# Editing a minibinder for GTP cyclohydrolase 1

The target is GTP cyclohydrolase 1 from Hydrogenobaculum sp., possibly just one domain of it. The binding site combines an exposed strand edge with neighbouring loops and helices, offering hydrophobic patches among charged side chains.

Target sequence: MIDKEKIIEGIKLFLEGIGEDITREGIKETPERVAKMWEEFEKERSFDFKLFEEYSNYSEMIIVKDIPFYSMCEHHLLPFFGKAHIAYIPNKKICGLSKLVRTVRAMALKPQVQERLTEEIADIVQKELEPMGVGVVIEAEHLCMSMRGVRSPGHCTVTSSLRGNFLSDIRTKEEFFKLIRQ

Starting minibinder, 64 residues: GKYSNESYIAYRRYKGKRLWMDRDGDEVTLTVIDKDGNKKTLRKKLTEDEDDDDAEALLLAMAS

The two are predicted to dock like this:
């Protein structure tokens, strides 16, 4: 549960700490807006998988790609953002495509590390769908690299998590990466 | 709807056919390509009561 009052006070102290006048018109409402925003993020992190009942025709890979996401790097609370690609090969269960999109959003809307975000998405898909295999790829730009460190705007950091036959079957892995590039 | 700003591309095979859904906000483009390469495409704007579960059901019906 989000503690709204702690967020408000923390943001006030942060703004004062960086030298802002928290009474000026453009910023006086910012602490409350930030707290409200995090309440909205918490609501987005809750969802249920909807399974298609009586899906009898087992098929090949299902992929949802180019899913936009935004997250916050837990090291400096600066954003990273990009695209997520999720695929699985069903065993007996499939879900509505929106559930995969919502999974990305739910795992991204908290302080994160890109590698952990990638693994958590794969874990949820594996747990909920019990598939023959899972593939997750995240491509992201990190603002800490663009603004502070290397100053290399447009860079792309890629992470992946492969489970089951995505890991063990080279043809499955190759098809997944081919479909992502299309 | 609640997810009207969603954007993504979904692909699957179903009954020997290739199925694509391109979601751009409340608009979906549904494409079925049969084994001979014949293409059927439908463009639909989702209403306030519809989501991509409804679009997916329509896509599967197009492939049946």
């Amino acid at each position: 549960m989000i503690d709204k009052e702690k967020i408000i006070e923390g943001i006030k102290l942060f703004l004062e700490g960086i030298g802002e006048d928290i009474t000026r018109e453009g910023i006086k409402e910012t602490p409350e807006r930030v707290a409200k925003m995090w309440e909205e993020f918490e609501k987005e992190r809750s969802f249920d998988f909807k399974l298609f009942e009586e899906y009898s025709n087992y098929s090949e890979m299902i992929i949802v790609k180019d899913i936009p996401f935004y997250s916050m790097c837990e090291h400096h609370l600066l954003p990273f953002f990009g695209k997520a690609h999720i695929a699985y090969i069903p065993n007996k269960k499939i879900c509505g495509l929106s559930k995969l999109v919502r999974t990305v959003r739910a795992m991204a809307l908290k302080p994160q590390v890109q590698e952990r975000l990638t693994e958590e998405i794969a874990d949820i898909v594996q747990k909920e769908l019990e598939p023959m295999g899972v593939g997750v790829v995240i491509e992201a730009e990190h603002l800490c690299m663009s603004m502070r460190g290397v100053r290399s705007p447009g860079h792309c950091t890629v992470t992946s998590s492969l489970r089951g036959n995505f890991l063990s079957d080279i043809r499955t892995k190759e098809e997944f990466f081919k479909l992502i590039r299309q | 709807g609640k997810y009207s700003n969603e954007s993504y591309i979904a692909y699957r095979r179903y009954k020997g056919k290739r199925l694509w859904m391109d979601r751009d906000g409340d608009e979906v483009t549904l494409t079925v390509i049969d084994k001979d390469g014949n293409k059927k495409t439908l463009r639909k704007k989702l209403t306030e009561d519809e989501d991509d579960d409804d679009a997916e059901a329509l896509l599967l019906a197009m492939a049946s």

All structures and binding effects described here are computed, not measured. Each variant is compared with the template, the best design so far. Edits are always in the binder, and target residues are identified as such.

## 1. What do Tyr11 to Arg and Asp53 to Lys do?

Prediction: The variant binds more weakly. Tyr11, in the binder's first strand, shares backbone hydrogen bonding with target Ile63 and rests against Ile63 and Leu179. Asp53, in the helix, grazes target residues 96 to 98. With both replaced by positive side chains, the binder cannot be placed reliably, and either edit could be responsible.

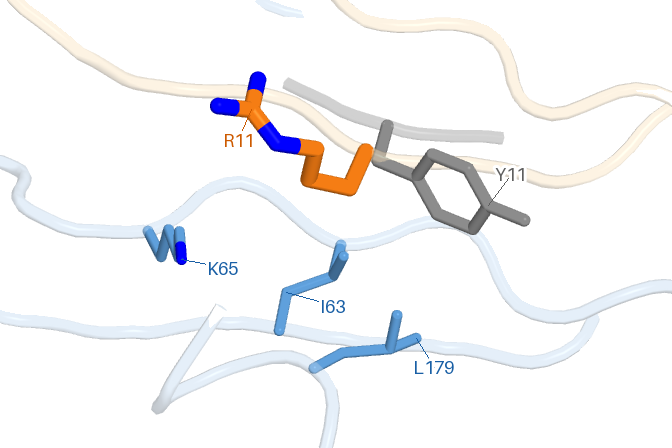
Tyr11 to Arg beside target Ile63, Lys65 and Leu179, with the old side chain gray, the new one orange and the target's residues blue. Dashes in these pictures mark polar contacts in a single prediction; the text goes by what most predictions agree on, which may be fewer bonds.

## 2. How do Tyr14 to Pro and Glu56 to Asp fare?

Prediction: The pair is deleterious. Strand residue Tyr14 only brushes target Asn57, while helix residue Glu56 lies against target Leu97 and hydrogen bonds to its backbone. No dependable binding arrangement emerges. Proline may distort the strand, or the shorter aspartate may fall short of Leu97.

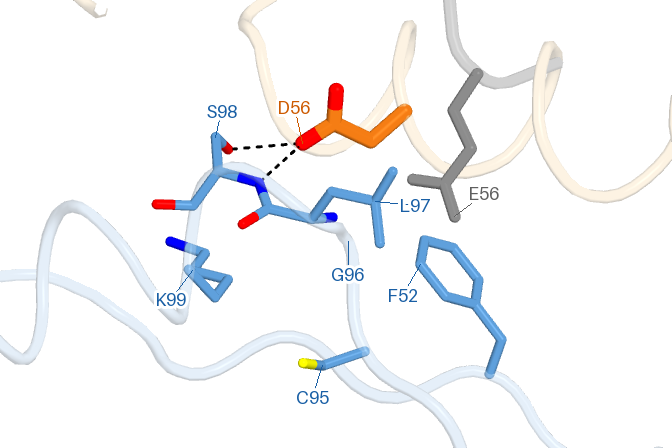
Glu56 to Asp near target Phe52, Gly96, Leu97 and Ser98.

## 3. What about Tyr8 to Leu with Asp52 to Tyr?

Prediction: This is a poorer binder. Tyr8 covers target Val64, Ile67 and Val101 from the first strand, and Asp52 meets target Ser98 from the helix. The variant's position is uncertain. Leucine may cover too little of the hydrophobic patch, or tyrosine may crowd Ser98.

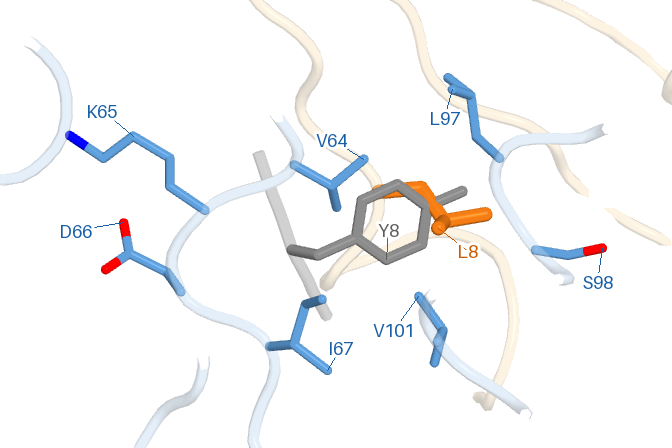
Tyr8 to Leu near target Val64, Ile67 and Val101.

## 4. What happens with Tyr3 to Ser?

Prediction: The edit is about neutral. Loop residue Tyr3 leans on target Arg102 and hydrogen bonds to it. Serine keeps neither interaction, and Tyr8 also loses target Ile67. These contacts seem to contribute little, and the starting design remains the template.

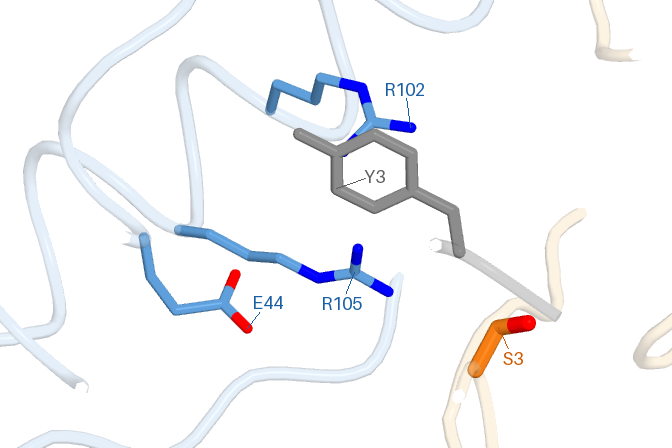
Tyr3 to Ser near target Glu44, Arg102 and Arg105.

## 5. Where do Asn5 to Gly and Ile9 to Thr lead?

Prediction: Together they are expected to enhance affinity, and this variant becomes the template. Loop position 5 makes no lasting target contact with either residue. Thr9 keeps both the backbone pairing and the side-chain contact that Ile9 has with target Lys65.

Unchanged contacts cannot explain the gain. Threonine favors strands as isoleucine does, but is more polar, which may suit a lysine neighbour. Glycine may instead ease the loop.

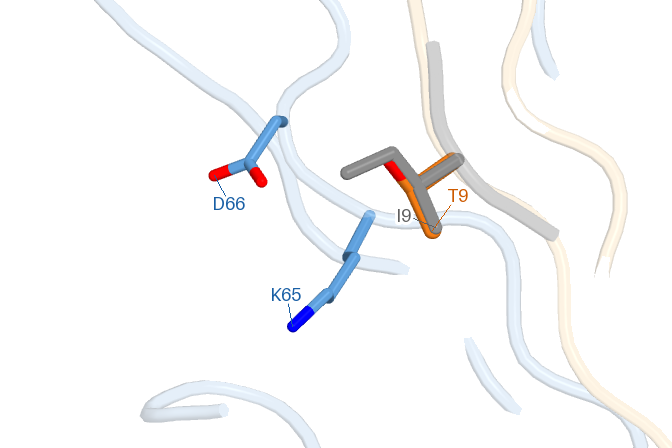
Ile9 to Thr beside target Lys65 and Asp66.

## 6. What follows from Ala10 to Tyr and Arg12 to Leu?

Prediction: Binding weakens. In the first strand, Ala10 sits against target Leu97 and Arg12 skims target Met61 and Ile62. The variant finds no convincing placement. A tyrosine ring may not fit where a methyl group does, though leucine's share is unknown.

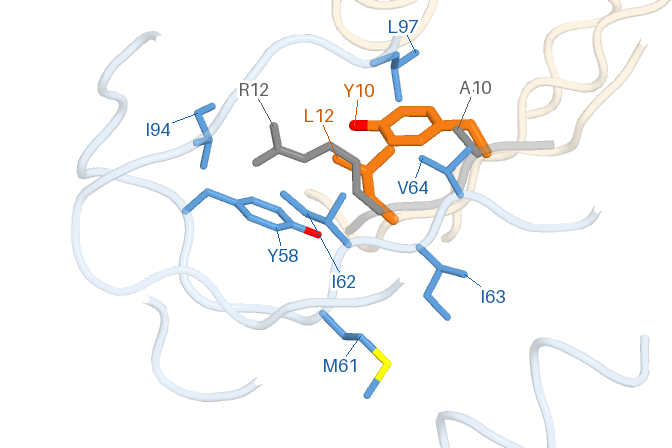
Ala10 to Tyr and Arg12 to Leu near target Met61, Ile62, Val64 and Leu97.

## 7. What does Arg23 to Met change?

Prediction: Affinity stays about the same, so the template is unchanged. This second-strand position makes no persistent target contact as either residue. Elsewhere, Asp53 gains a hydrogen bond to target Ser98, without an evident benefit.

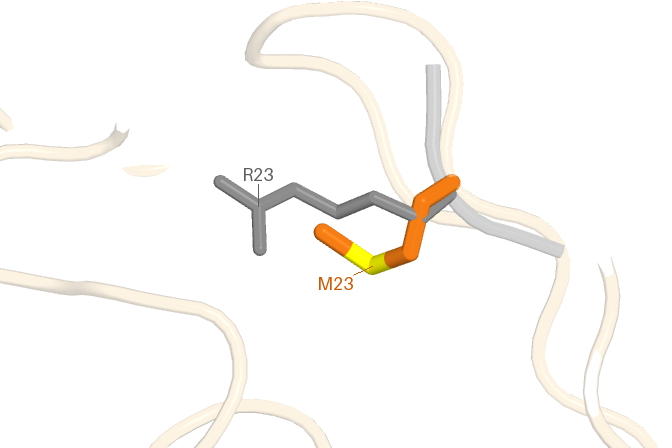
Arg23 to Met, with no target residue close enough to draw.

## 8. How does Trp20 to Leu fare?

Prediction: The edit is expected to reduce affinity. From the second strand, Trp20 lightly touches target Lys65, Leu179 and Gln182, and leucine loses those contacts. The large ring may shelter the interface edge or support the binder's own sheet.

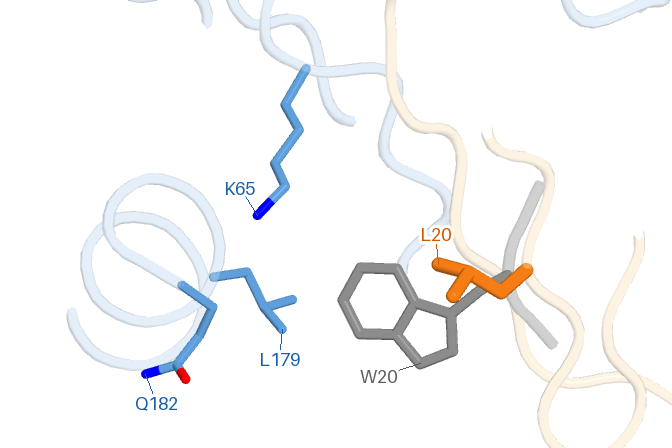
Trp20 to Leu near target Lys65, Leu179 and Gln182.

## 9. What is the effect of Arg12 to Lys?

Prediction: Lysine makes a poorer binder. Arg12 only grazes target Met61 and Ile62, whereas Lys12 settles against target Tyr58 and Ile62. Closer contact does not help here, perhaps because it brings a compact positive charge up to a largely nonpolar surface.

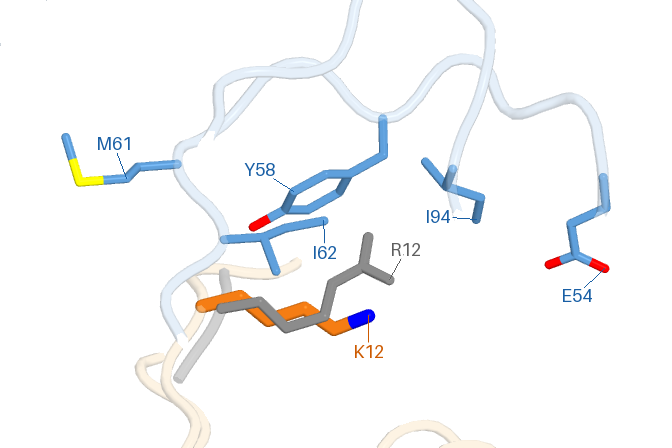
Arg12 to Lys near target Tyr58, Met61 and Ile62.

## 10. What do Thr9 to Glu and Leu46 to Val do?

Prediction: The combination is deleterious. Thr9 pairs with target Lys65, while loop residue Leu46 has no regular target partner. The modelled complex becomes unreliable. Glutamate might seem to complement lysine, but it favors strands less than threonine and lies near target Asp66. Valine could also disturb the binder's fold.

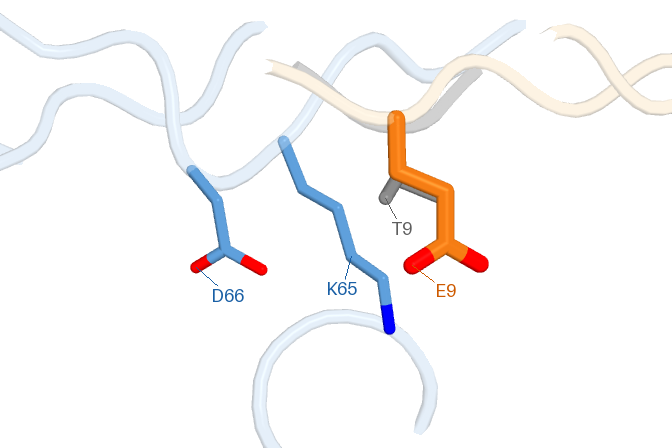
Thr9 to Glu beside target Lys65 and Asp66.

## 11. What happens with Arg12 to Phe?

Prediction: The variant binds more tightly and becomes the template. Arginine's glancing contact with target Met61 and Ile62 gives way to a ring seated against Ile62. Lysine reaches that residue too, so the advantage probably comes from covering it with an uncharged, hydrophobic side chain.

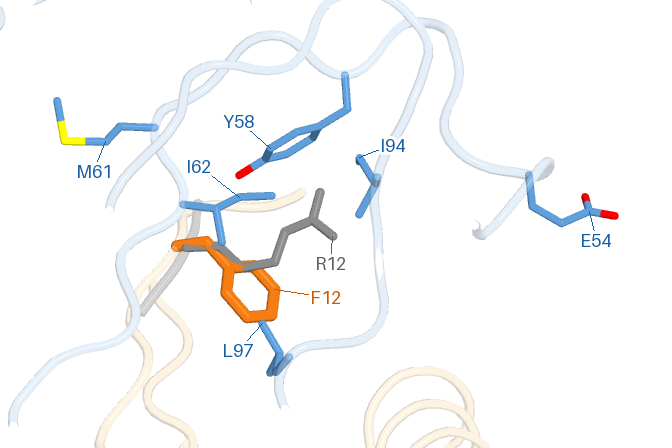
Arg12 to Phe near target Tyr58, Met61, Ile62 and Leu97.

## 12. How do Asp52 to Pro and Asp54 to Ser play out?

Prediction: The pair is beneficial, and both edits enter the template. Beforehand, Asp52 hydrogen bonds to target Ser98 and forms a salt bridge with target Arg102, while Asp54 bridges to target Lys50. Pro52 merely brushes its two neighbours, and Ser54 keeps no stable contact.

Elsewhere, Glu6 gains target Val101, Ser7 gains target Pro68 and Phe12 gains target Tyr55, although Ala10 loses target Val64. Trimming this acidic stretch of helix may let the binder settle better, with the new packing outweighing the lost salt bridges. Neither edit can be credited alone.

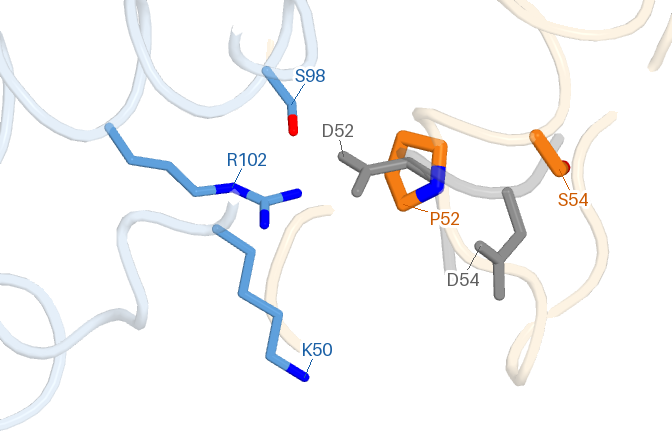
Asp52 to Pro and Asp54 to Ser near target Lys50, Ser98 and Arg102.

## 13. What about Trp20 to Asp with Leu60 to Tyr?

Prediction: This is a much poorer binder. Asp20 loses tryptophan's light contact with target Lys65 and Gln182. In the helix, Leu60 nestles against target Phe52, Glu54 and Tyr55, but Tyr60 retains only Tyr55.

Ala10 and Tyr11 gain contacts, yet Ser7 loses target Pro68 and Phe12 loses target Tyr55 and Tyr58. The bulkier residue 60 may unseat the binder, and variant 8 suggests that removing Trp20 also costs something.

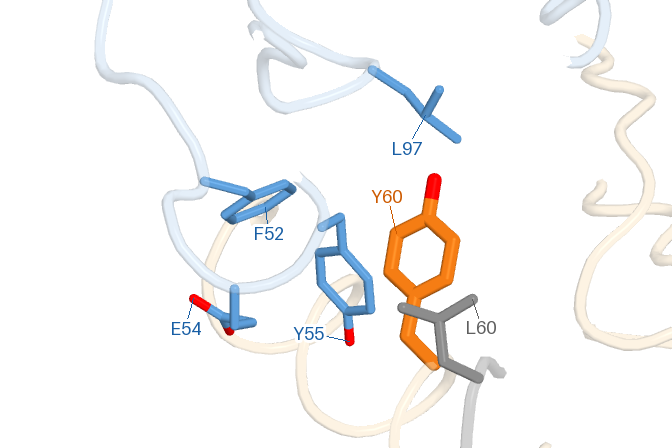
Leu60 to Tyr near target Phe52, Glu54 and Tyr55.

## 14. What follows from Phe12 to His and Asp53 to Asn?

Prediction: Affinity is expected to fall sharply. His12 keeps target Tyr58 and Ile62 but loses Tyr55. In the template, Asp53 lies against target Gly96, hydrogen bonds to the backbone of Leu97 and Ser98 and to the Ser98 side chain, and forms a salt bridge with Lys99. Asn53 holds none of these.

Tyr3 and Tyr14 also lose contacts, while Trp20 gains target Leu179. Backbone NH groups beside a lysine plausibly prefer a carboxylate to a neutral amide, though the more polar ring at 12 may share the blame.

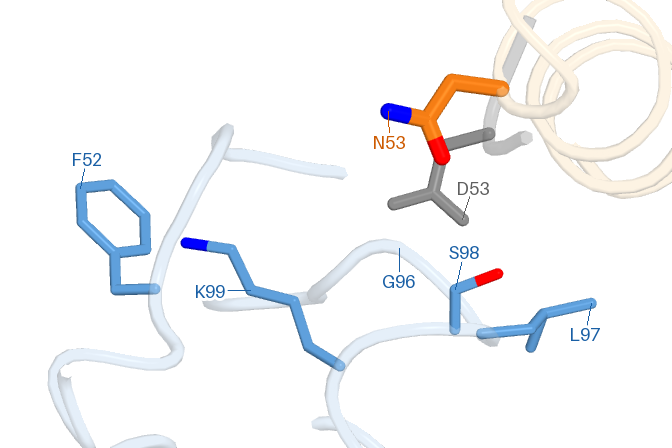
Asp53 to Asn near target Gly96, Leu97, Ser98 and Lys99.

## 15. How do Glu56 to Ile and Leu60 to Tyr fare?

Prediction: The variant binds more weakly. Glu56 lies against target Phe52 and Leu97 and hydrogen bonds to target Tyr55 and the Leu97 backbone, bonds that an isoleucine side chain cannot make. Both new residues lose steady contact with the target.

Trp20 engages more closely, but Ser7, Ala10 and Phe12 each lose a partner. This suggests that the helix pulls away and the binder shifts.

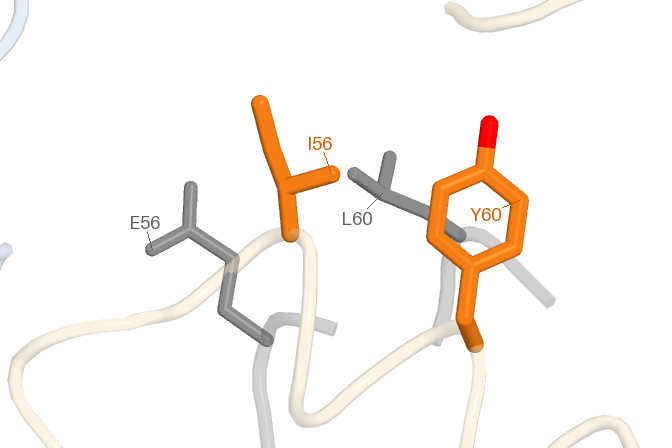
Glu56 to Ile and Leu60 to Tyr, with the old binder laid onto the new pose and no target residue close enough to draw.

## 16. What do Phe12 to Trp and Glu56 to Ser do?

Prediction: The edits reduce affinity. Trp12 keeps target Tyr58 and Ile62 but loses Tyr55, and Ser56, probably too short, retains none of glutamate's contacts. Trp20 and Asp53 pick up packing, and Arg23 moves away from the like charge of target Arg102. However, Ser7 loses target Pro68 and Tyr14 loses Tyr55. The two edits' costs cannot be separated.

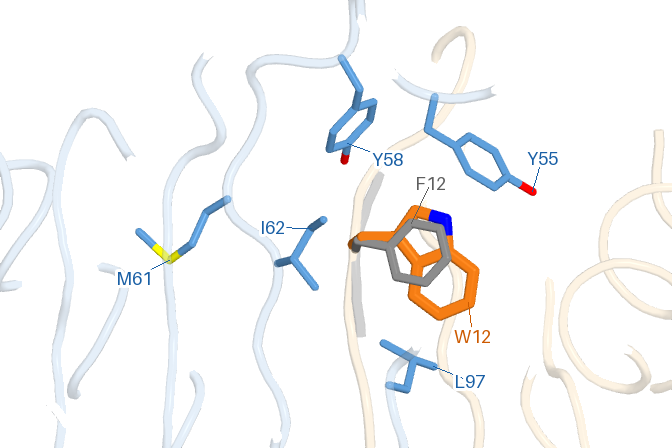
Phe12 to Trp near target Tyr55, Tyr58 and Ile62.

## The resulting design

Variant 12 is the best overall, carrying Asn5 to Gly, Ile9 to Thr, Arg12 to Phe, Asp52 to Pro and Asp54 to Ser. It is a far better predicted binder than the starting design, with a confidently modelled interface.

Its sequence: GKYSGESYTAYFRYKGKRLWMDRDGDEVTLTVIDKDGNKKTLRKKLTEDEDPDSAEALLLAMAS

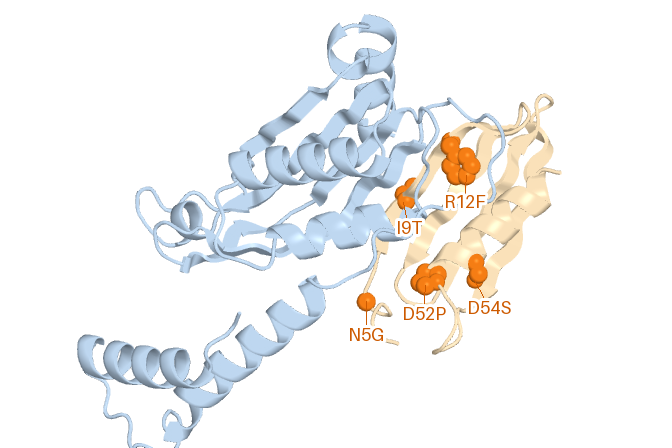
The whole final complex, with the target pale blue, the binder pale orange and side chains that differ from the start as orange spheres.

## What this target wants

The predictions favor a strand that pairs with target Ile63 and Lys65 through binder Tyr11 and Thr9. Along it, aromatic Tyr8 covers target Val64, Leu97 and Val101, and small Ala10 fits against Leu97. The clearest single gain is hydrophobic Phe12, which ends up among target Tyr55, Tyr58 and Ile62. Nearby, Trp20 is preferred over leucine despite its light contact.

On the helix, the predictions favor acidic Asp53 and Glu56 facing target residues 96 to 99, and aliphatic Leu60 against target Phe52 and Tyr55. That evidence comes from paired edits, so each preference is tentative. Binder positions 52 and 54 can give up their salt bridges, and positions 3 and 23 tolerate the replacements tried.

The predictions argue against lysine at 12 and removing Trp20 and, less certainly, against extra bulk at 10 or 60, charge at 9 or 11, and replacing the acids at 53 and 56.